# Shaping a minibinder for mitochondrial manganese superoxide dismutase

The target is mitochondrial manganese superoxide dismutase from Ecdysozoa.

Target sequence: MFVARKISPNCKPGVRGKHTLPKLPYDYAALEPIICREIMELHHQKHHQTYVNNLNAAEEQLEEAKSKSDTTKLIQLAPALRFNGGGHINHTIFWQNLSPNKTQPSDDLKKAIESQWKSLEEFKKELTTLTVAVQGSGWGWLGFNKKSGKLQLAALPNQDPLEASTGLIPLFGIDVWEHAYYLQYKNVRPSYVEAIWDIANWDDISCRFQEAKKLGC

Starting minibinder sequence: QKELTEEHYEELAKLVKDLGGYPHVFKERVEKAKAEGADLREMIRDMFSRFLPLSPQQIEEILDEVF

The two are predicted to dock like this:
Amino acid sequence: MFVARKISPNCKPGVRGKHTLPKLPYDYAALEPIICREIMELHHQKHHQTYVNNLNAAEEQLEEAKSKSDTTKLIQLAPALRFNGGGHINHTIFWQNLSPNKTQPSDDLKKAIESQWKSLEEFKKELTTLTVAVQGSGWGWLGFNKKSGKLQLAALPNQDPLEASTGLIPLFGIDVWEHAYYLQYKNVRPSYVEAIWDIANWDDISCRFQEAKKLGC
Amino acid sequence: QKELTEEHYEELAKLVKDLGGYPHVFKERVEKAKAEGADLREMIRDMFSRFLPLSPQQIEEILDEVF
Repeated sequence: MFVARKISPNCKPGVRGKHTLPKLPYDYAALEPIICREIMELHHQKHHQTYVNNLNAAEEQLEEAKSKSDTTKLIQLAPALRFNGGGHINHTIFWQNLSPNKTQPSDDLKKAIESQWKSLEEFKKELTTLTVAVQGSGWGWLGFNKKSGKLQLAALPNQDPLEASTGLIPLFGIDVWEHAYYLQYKNVRPSYVEAIWDIANWDDISCRFQEAKKLGC
Repeated sequence: QKELTEEHYEELAKLVKDLGGYPHVFKERVEKAKAEGADLREMIRDMFSRFLPLSPQQIEEILDEVF
């Protein structure tokens, strides 16, 4: 009881607000055996929904603080906005970045990857290594640098959103919070990250690449 | 320093379940930490930061209430 009073109202699934939980583009079991149904159900229905609820609450408090010119409260809200906003952004991308259907990178994306990493396999190896090495909770990312016109890899802690943190446009993110894999892979993060490539949605990644190039040089 | 009361233990297990964690994993880790004499507050902080959609500030608020 008293613990719940200290927590923002994150248990109100489907509450109408500024942000809502996006629908998954596939059934909860569709990514088996790479990611089991129970992980997908909890990850989407509980974790992502909680980020949404807390983001909405933080944005409501932000509007109130702005109306009162309460600069101290605006600053105090920044961590909650970053954490819950990042959680919402990252997981929205994550669901779309995965597919039960086999996909291949577009010719443009494949050429860009091969120009920077010599092969698709060396690219996968480098991102896998970077992602597995994340200390604690975080994400491994493939991003697009709109200033240089090049692809880049980045590891970010917690729920830090890639674009707001680095300027990189997110193309593909691998969630390595333990909630993403522990029920099925336990402490063997490398097995999870190696397996996730089999369900990477290269159609989505390629589309994000094309859109990102329109913003860049 | 403060021991985890049975009431707080069950409230934490409920919170873990409500936020999409695994209460059985939580209980296993608590019992292991108790048996090993490990810092229970630190173990829970670490576990919550790896599993639950709680910010570091929210985690500290919970731990302050419980310990």

All structures and binding effects described here are computed predictions rather than measurements.

## Helix 3 and the loop that follows it

The first design makes the substitution L40→Q in the binder's third helix, and it ranks better than the starting sequence. Neither the leucine nor the glutamine is in steady contact with the target, so the interface contacts do not explain the gain. A polar amide may suit this part of the binder's own structure better than a hydrophobic side chain does. Q40 is carried forward, and this design becomes the current lead.

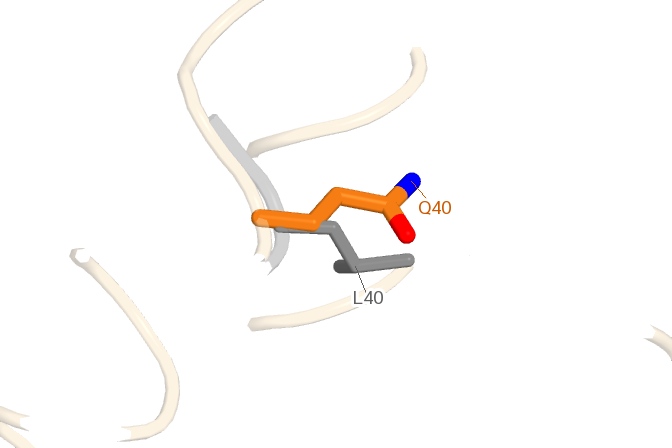
Binder substitution L40→Q, with the old side chain in gray and the new one in orange; target residues, blue in the close-ups, are too distant to appear here. Here and below, any dashes link polar atoms that lie close in one sampled model; the text follows the consensus of the predictions, so the two can differ.

P53→V, in the binder loop after helix 3, is computed to be strongly unfavorable. The proline rests against target residues H47, T50 and Y51. Valine keeps these neighbors and also reaches target F83, while elsewhere binder K14 meets target M1 and binder Q58 meets target I7. A longer list of contacts therefore need not mean a better design. One likely explanation lies in the backbone: the proline ring restricts rotation and may hold the loop in a shape that fits the target, which valine cannot enforce. The current lead keeps P53.

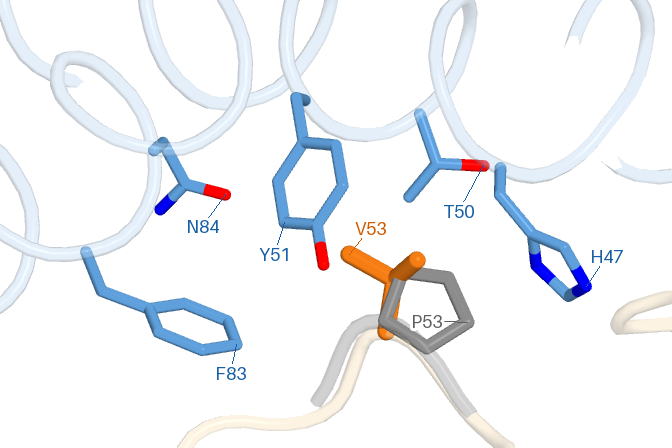
Binder substitution P53→V beside target residues H47, T50, Y51, F83 and N84.

The next design combines L54→F + I62→R, in the same loop and in helix 4, and its predicted affinity is much lower than the current lead's. Binder L54 grazes target I7 and F83, whereas phenylalanine grazes only F83. Binder I62 lies against target V3 and I7, and arginine makes no lasting contact in its place. Losing that hydrophobic contact could be costly, as could fitting an aromatic ring into the loop. The two effects cannot be separated here, and neither substitution is kept.

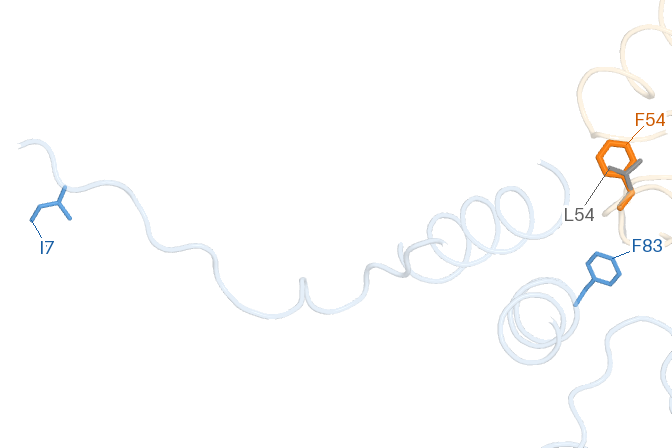
Binder substitution L54→F with target residues I7 and F83.

## Helix 1, the loops and helix 4

With D18→E in helix 1, the design ranks about level with the current lead. Aspartate only brushes target K46, and glutamate does the same. The extra methylene group gives the negative charge a longer reach, but no salt bridge to the lysine results. This fits a conservative change at the margin of the interface, and the binder retains D18.

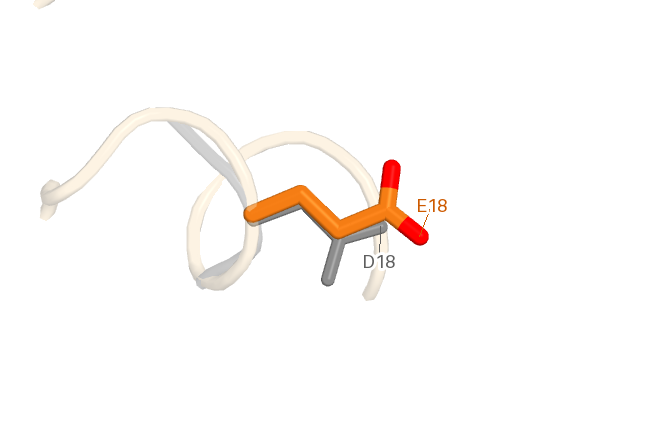
Binder substitution D18→E, with no target residue near enough to be drawn.

P53→Y returns to the loop after helix 3 and ranks far worse. Where proline fits against target H47, T50 and Y51, the tyrosine variant cannot be placed on the target with any confidence, so no new contacts can be assigned to it. The large ring may be hard to accommodate, but size alone would not readily account for the similar result with valine. What both substitutions share is the loss of proline, which suggests that its particular shape and backbone restraint matter. The current lead is unchanged.

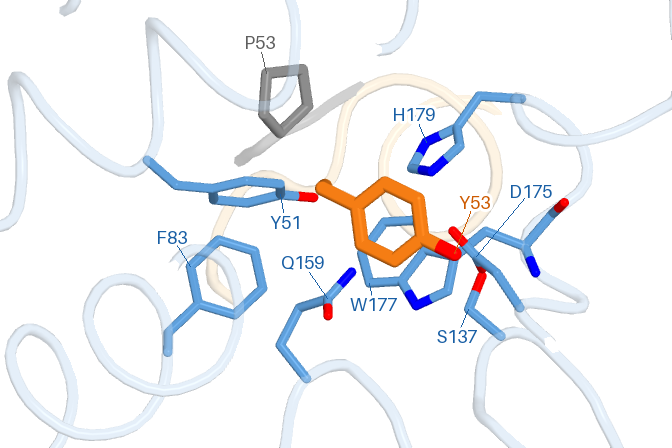
Binder substitution P53→Y, laid onto the earlier design's pose, with target residues Y51, F83, S137, Q159, D175, W177 and H179.

At the neighboring loop position, L54→W gives a much lower predicted affinity. Leucine's light touch on target I7 disappears, and tryptophan retains only a marginal contact with target F83. So small a change in contacts does not explain so large a penalty. Leucine may help seat the loop against the rest of the binder in a way that a broad, rigid ring cannot. That reading is consistent with the earlier design containing F54, although a second substitution was present there. L54 stays.

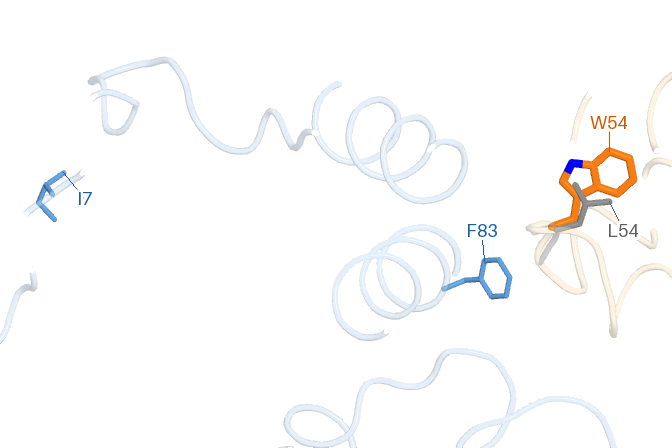
Binder substitution L54→W with target residues I7 and F83.

G20→A, in the loop between helices 1 and 2, is computed to be highly unfavorable. In the current lead, the backbone of G20 forms a hydrogen bond with target H47. With alanine, the prediction yields no reliable arrangement of the complex. Glycine can adopt backbone angles that strain other residues, and it allows a very close approach to a partner. Either property could be needed to present this backbone to the histidine, in which case even a methyl group would interfere. The glycine is retained.

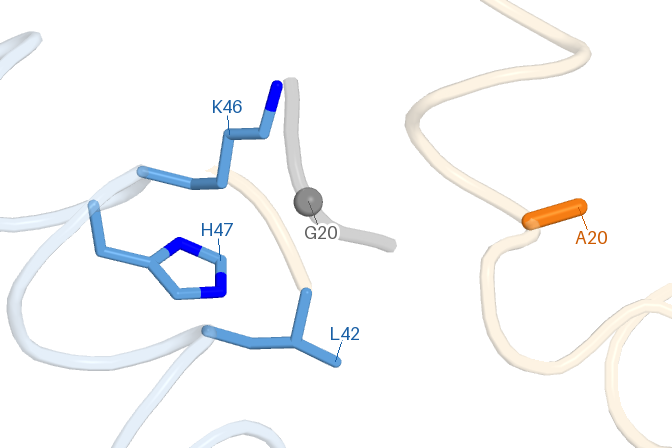
Binder substitution G20→A, superimposed on the earlier design's pose, with target residues L42, K46 and H47.

Shortening an amide side chain in helix 4, Q58→N, leaves predicted affinity essentially unchanged. Glutamine makes glancing contact with target I7 and N54, while asparagine reaches only I7. The lost touch on target N54 appears to be worth little, as might be expected of a peripheral contact with no hydrogen bond. The substitution is not adopted.

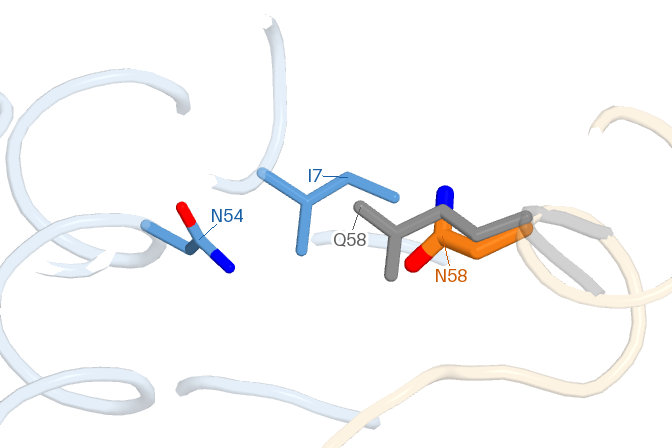
Binder substitution Q58→N with target residues I7 and N54.

## The end of helix 3, facing target E178 and H179

R50→G removes the side chain near the end of helix 3, and the design ranks better than the current lead. Arginine lies against target E178 and forms a salt bridge with it, but it also sits near the like charge of target R189. Its backbone makes hydrogen bonds to the backbone of target E178 and H179. Glycine gives up the side-chain interactions, attractive and repulsive alike, and preserves the backbone bonds.

The inference is that this position contributes mainly through its main chain. The salt bridge may not repay the nearby repulsion and the cost of confining a long, charged side chain. G50 joins Q40 in the current lead.

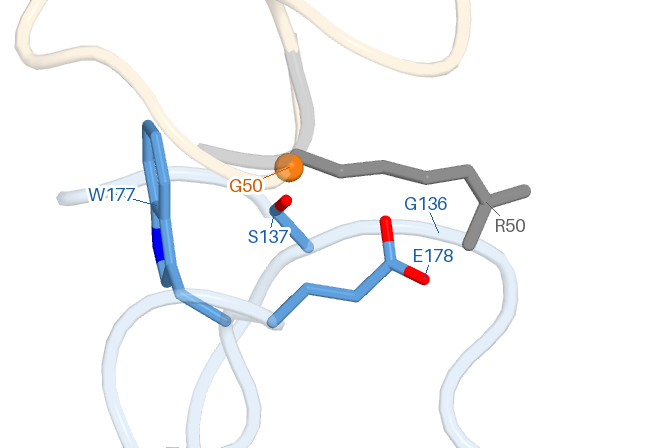
Binder substitution R50→G with target residues G136, S137, W177 and E178.

The pair H8→D + G50→K, in helices 1 and 3, lowers predicted affinity sharply. Binder position 8 has no steady target contact at this stage, as either histidine or aspartate. Lysine at position 50 keeps the backbone bonds to target E178 and H179 and lies against E178, without forming the salt bridge that arginine made. The result agrees with the idea that a long, positive side chain is a burden here. However, aspartate tends to destabilize the middle of a helix and may share responsibility. Both substitutions are set aside.

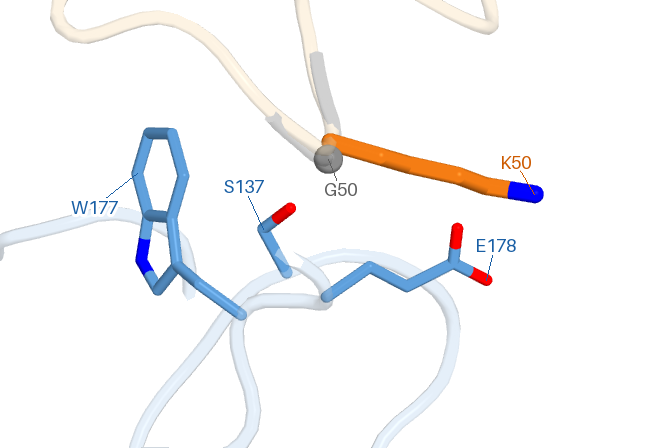
Binder substitution G50→K with target residues S137, W177 and E178.

## Helices 4 and 1, near the target's N-terminus

E65→M + V66→E, at the end of helix 4, is computed to be unfavorable. In the starting complex, both binder positions touch target F2, and E65 forms a salt bridge with target K6. In the current lead, however, neither holds a steady target contact, and the new residues establish none. Direct contacts thus leave the loss unexplained. Exchanging the places of a charged and a hydrophobic side chain may disturb how the helix sits within the binder. The current lead keeps E65 and V66.

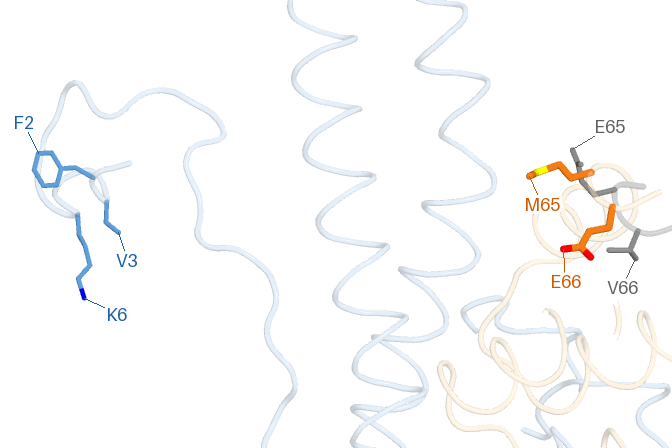
Binder substitutions E65→M + V66→E with target residues F2, V3 and K6.

The design with L12→I in helix 1 ranks about the same as the current lead. Neither isomer engages the target consistently, although nearby binder L15 gains a contact with target I7. Moving the branch point preserves the side chain's size and hydrophobicity, which may be why it is tolerated. The added contact brings no evident net benefit, and L12 remains.

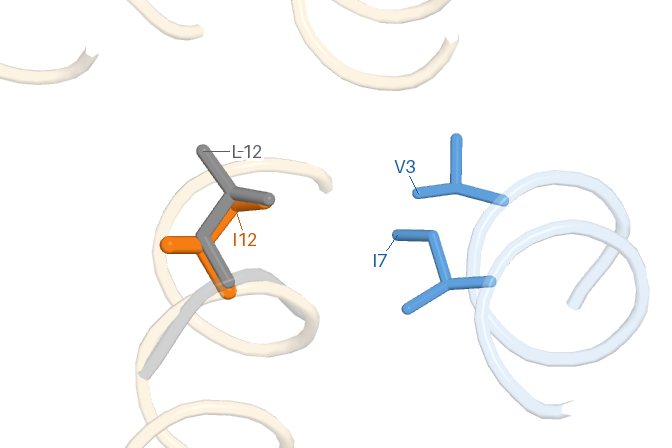
Binder substitution L12→I with target residues V3 and I7.

## The residues flanking binder position 50

For K17→E + F51→M, in helices 1 and 3, predicted affinity is lower. Binder position 17 has no persistent target contact with either charge. F51, by contrast, sets its ring against target E178 and Y182, while its backbone forms hydrogen bonds with target H47 and H179. Methionine keeps the Y182 contact and the H179 bond but loses the interactions with E178 and H47. Binder L15 again picks up target I7.

The aromatic ring plausibly fills this site and positions the backbone better than a flexible thioether chain does. An effect of the charge reversal at position 17 cannot be excluded, and neither change is carried forward.

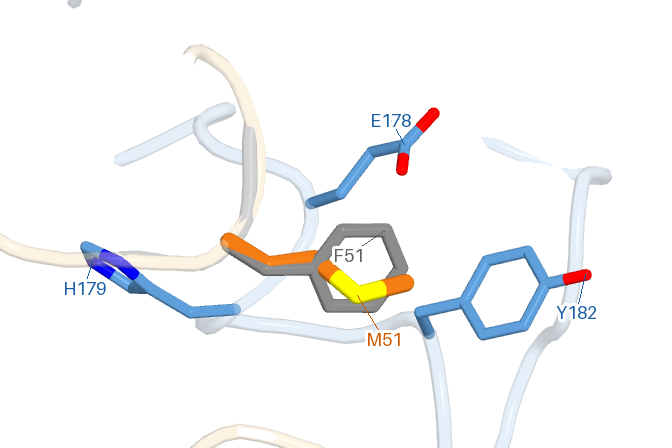
Binder substitution F51→M with target residues E178, H179 and Y182.

S49→H, also in helix 3, ranks worse than the current lead. Serine forms a hydrogen bond to target S137 through its backbone. Histidine preserves that bond, leans against S137 and adds a hydrogen bond to target N158, so the contacts alone do not account for the decline. A new polar interaction must repay the cost of displacing water, and the larger side chain may also crowd the close approach of the neighboring backbone. S49 is kept.

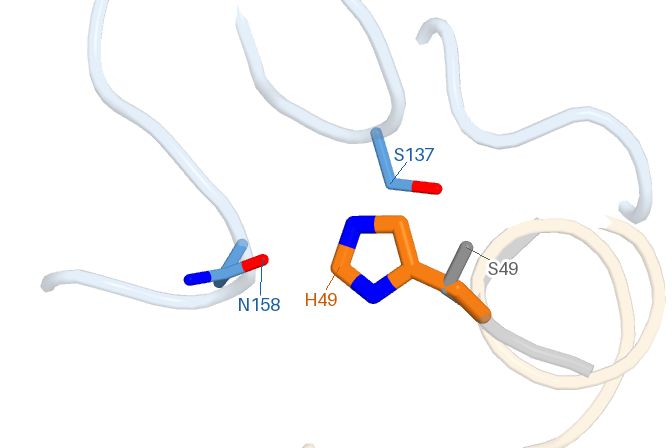
Binder substitution S49→H with target residues S137 and N158.

At the same position, S49→W is computed to be very unfavorable. The backbone bond to target S137 survives, but the indole ring gains no steady contact of its own. Across serine, histidine and tryptophan, the ranking falls as the side chain grows. This trend suggests that there is little useful room at binder position 49, and the current lead again retains serine.

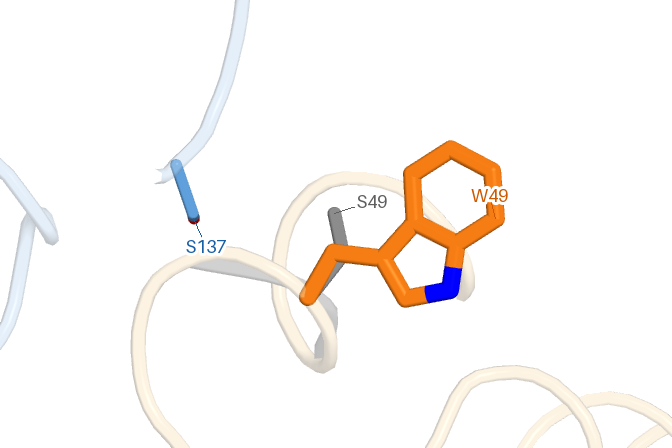
Binder substitution S49→W with target residue S137.

## The target-facing sides of helices 1 and 2

E11→V in helix 1 is computed to be roughly neutral. Although binder E11 contacts target M1 and F2 in the starting complex, it has no steady partner in the current lead. Valine makes a hydrophobic contact with target M1. Chain ends are often mobile, so touching this one may offer little stabilization. The substitution is not taken forward.

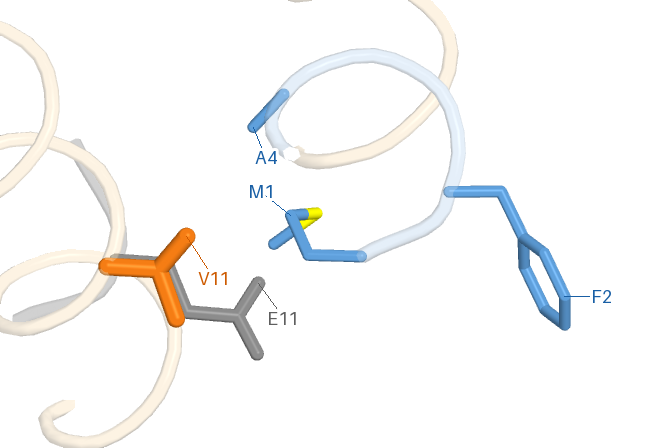
Binder substitution E11→V with target residues M1, F2 and A4.

With V25→I + F48→L, in helices 2 and 3, predicted affinity is higher than that of the current lead. Both valine and isoleucine at binder position 25 rest against target Y182, and the extra carbon may cover the tyrosine ring more fully. Position 48 has no steady target contact as either phenylalanine or leucine, so any effect there is probably indirect, perhaps through the binder's internal packing. Neither substitution is tested alone, and the gain belongs to the pair. Both are kept.

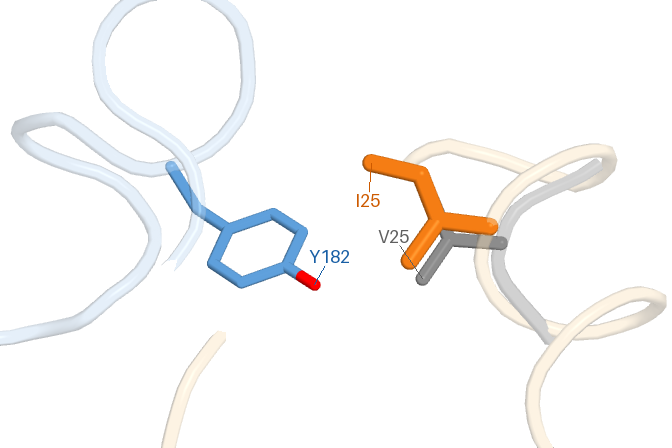
Binder substitution V25→I with target residue Y182.

## The complete interface

The best design overall carries V25→I + L40→Q + F48→L + R50→G. It ranks far better than the starting minibinder, and its interface is predicted with confidence.

Final minibinder sequence: QKELTEEHYEELAKLVKDLGGYPHIFKERVEKAKAEGADQREMIRDMLSGFLPLSPQQIEEILDEVF

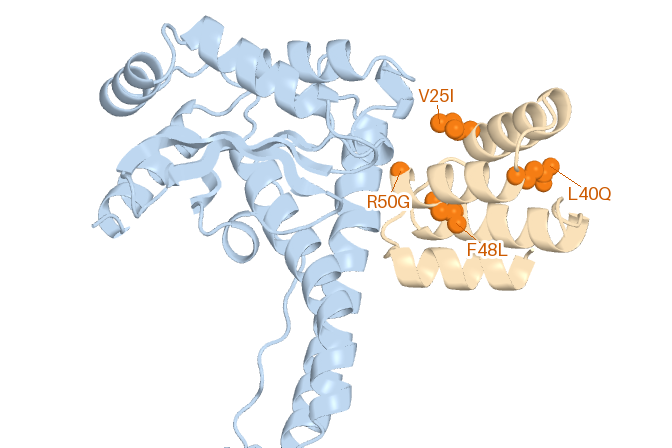
The whole final complex, with the target in pale blue, the binder in pale orange and the side chains that differ from the start as orange spheres.

The predictions favor a binder that brings its backbone close to this target. Binder G20 forms a main-chain hydrogen bond with target H47, and the backbone of binder S49, G50 and F51 engages target S137, E178, H179 and H47. Among the residues tried, glycine is preferred at positions 20 and 50, and the small serine at 49. Phenylalanine appears to suit position 51, where it meets target E178 and Y182, and proline is strongly preferred at 53, against target H47, T50 and Y51.

Around this center, binder I25 offers a branched hydrophobic side chain to target Y182. Binder Y22 covers target L42 and L183, binder R29 forms a salt bridge with target E178 and a hydrogen bond with Y182, and binder S55 touches target F83, although alternatives to these three binder residues are untested. Away from the steady contacts, the predictions favor Q40 and L54 in the binder, along with L48 when it accompanies I25.

The changes they disfavor are replacing binder G20 or P53, placing bulky rings at 49 or 54 and, with less certainty, putting a long positive side chain at 50. Extra contacts with the target's N-terminal segment bring no evident advantage. For this surface, higher predicted affinity seems to depend more on preserving loop shape and a close backbone fit than on adding side-chain contacts.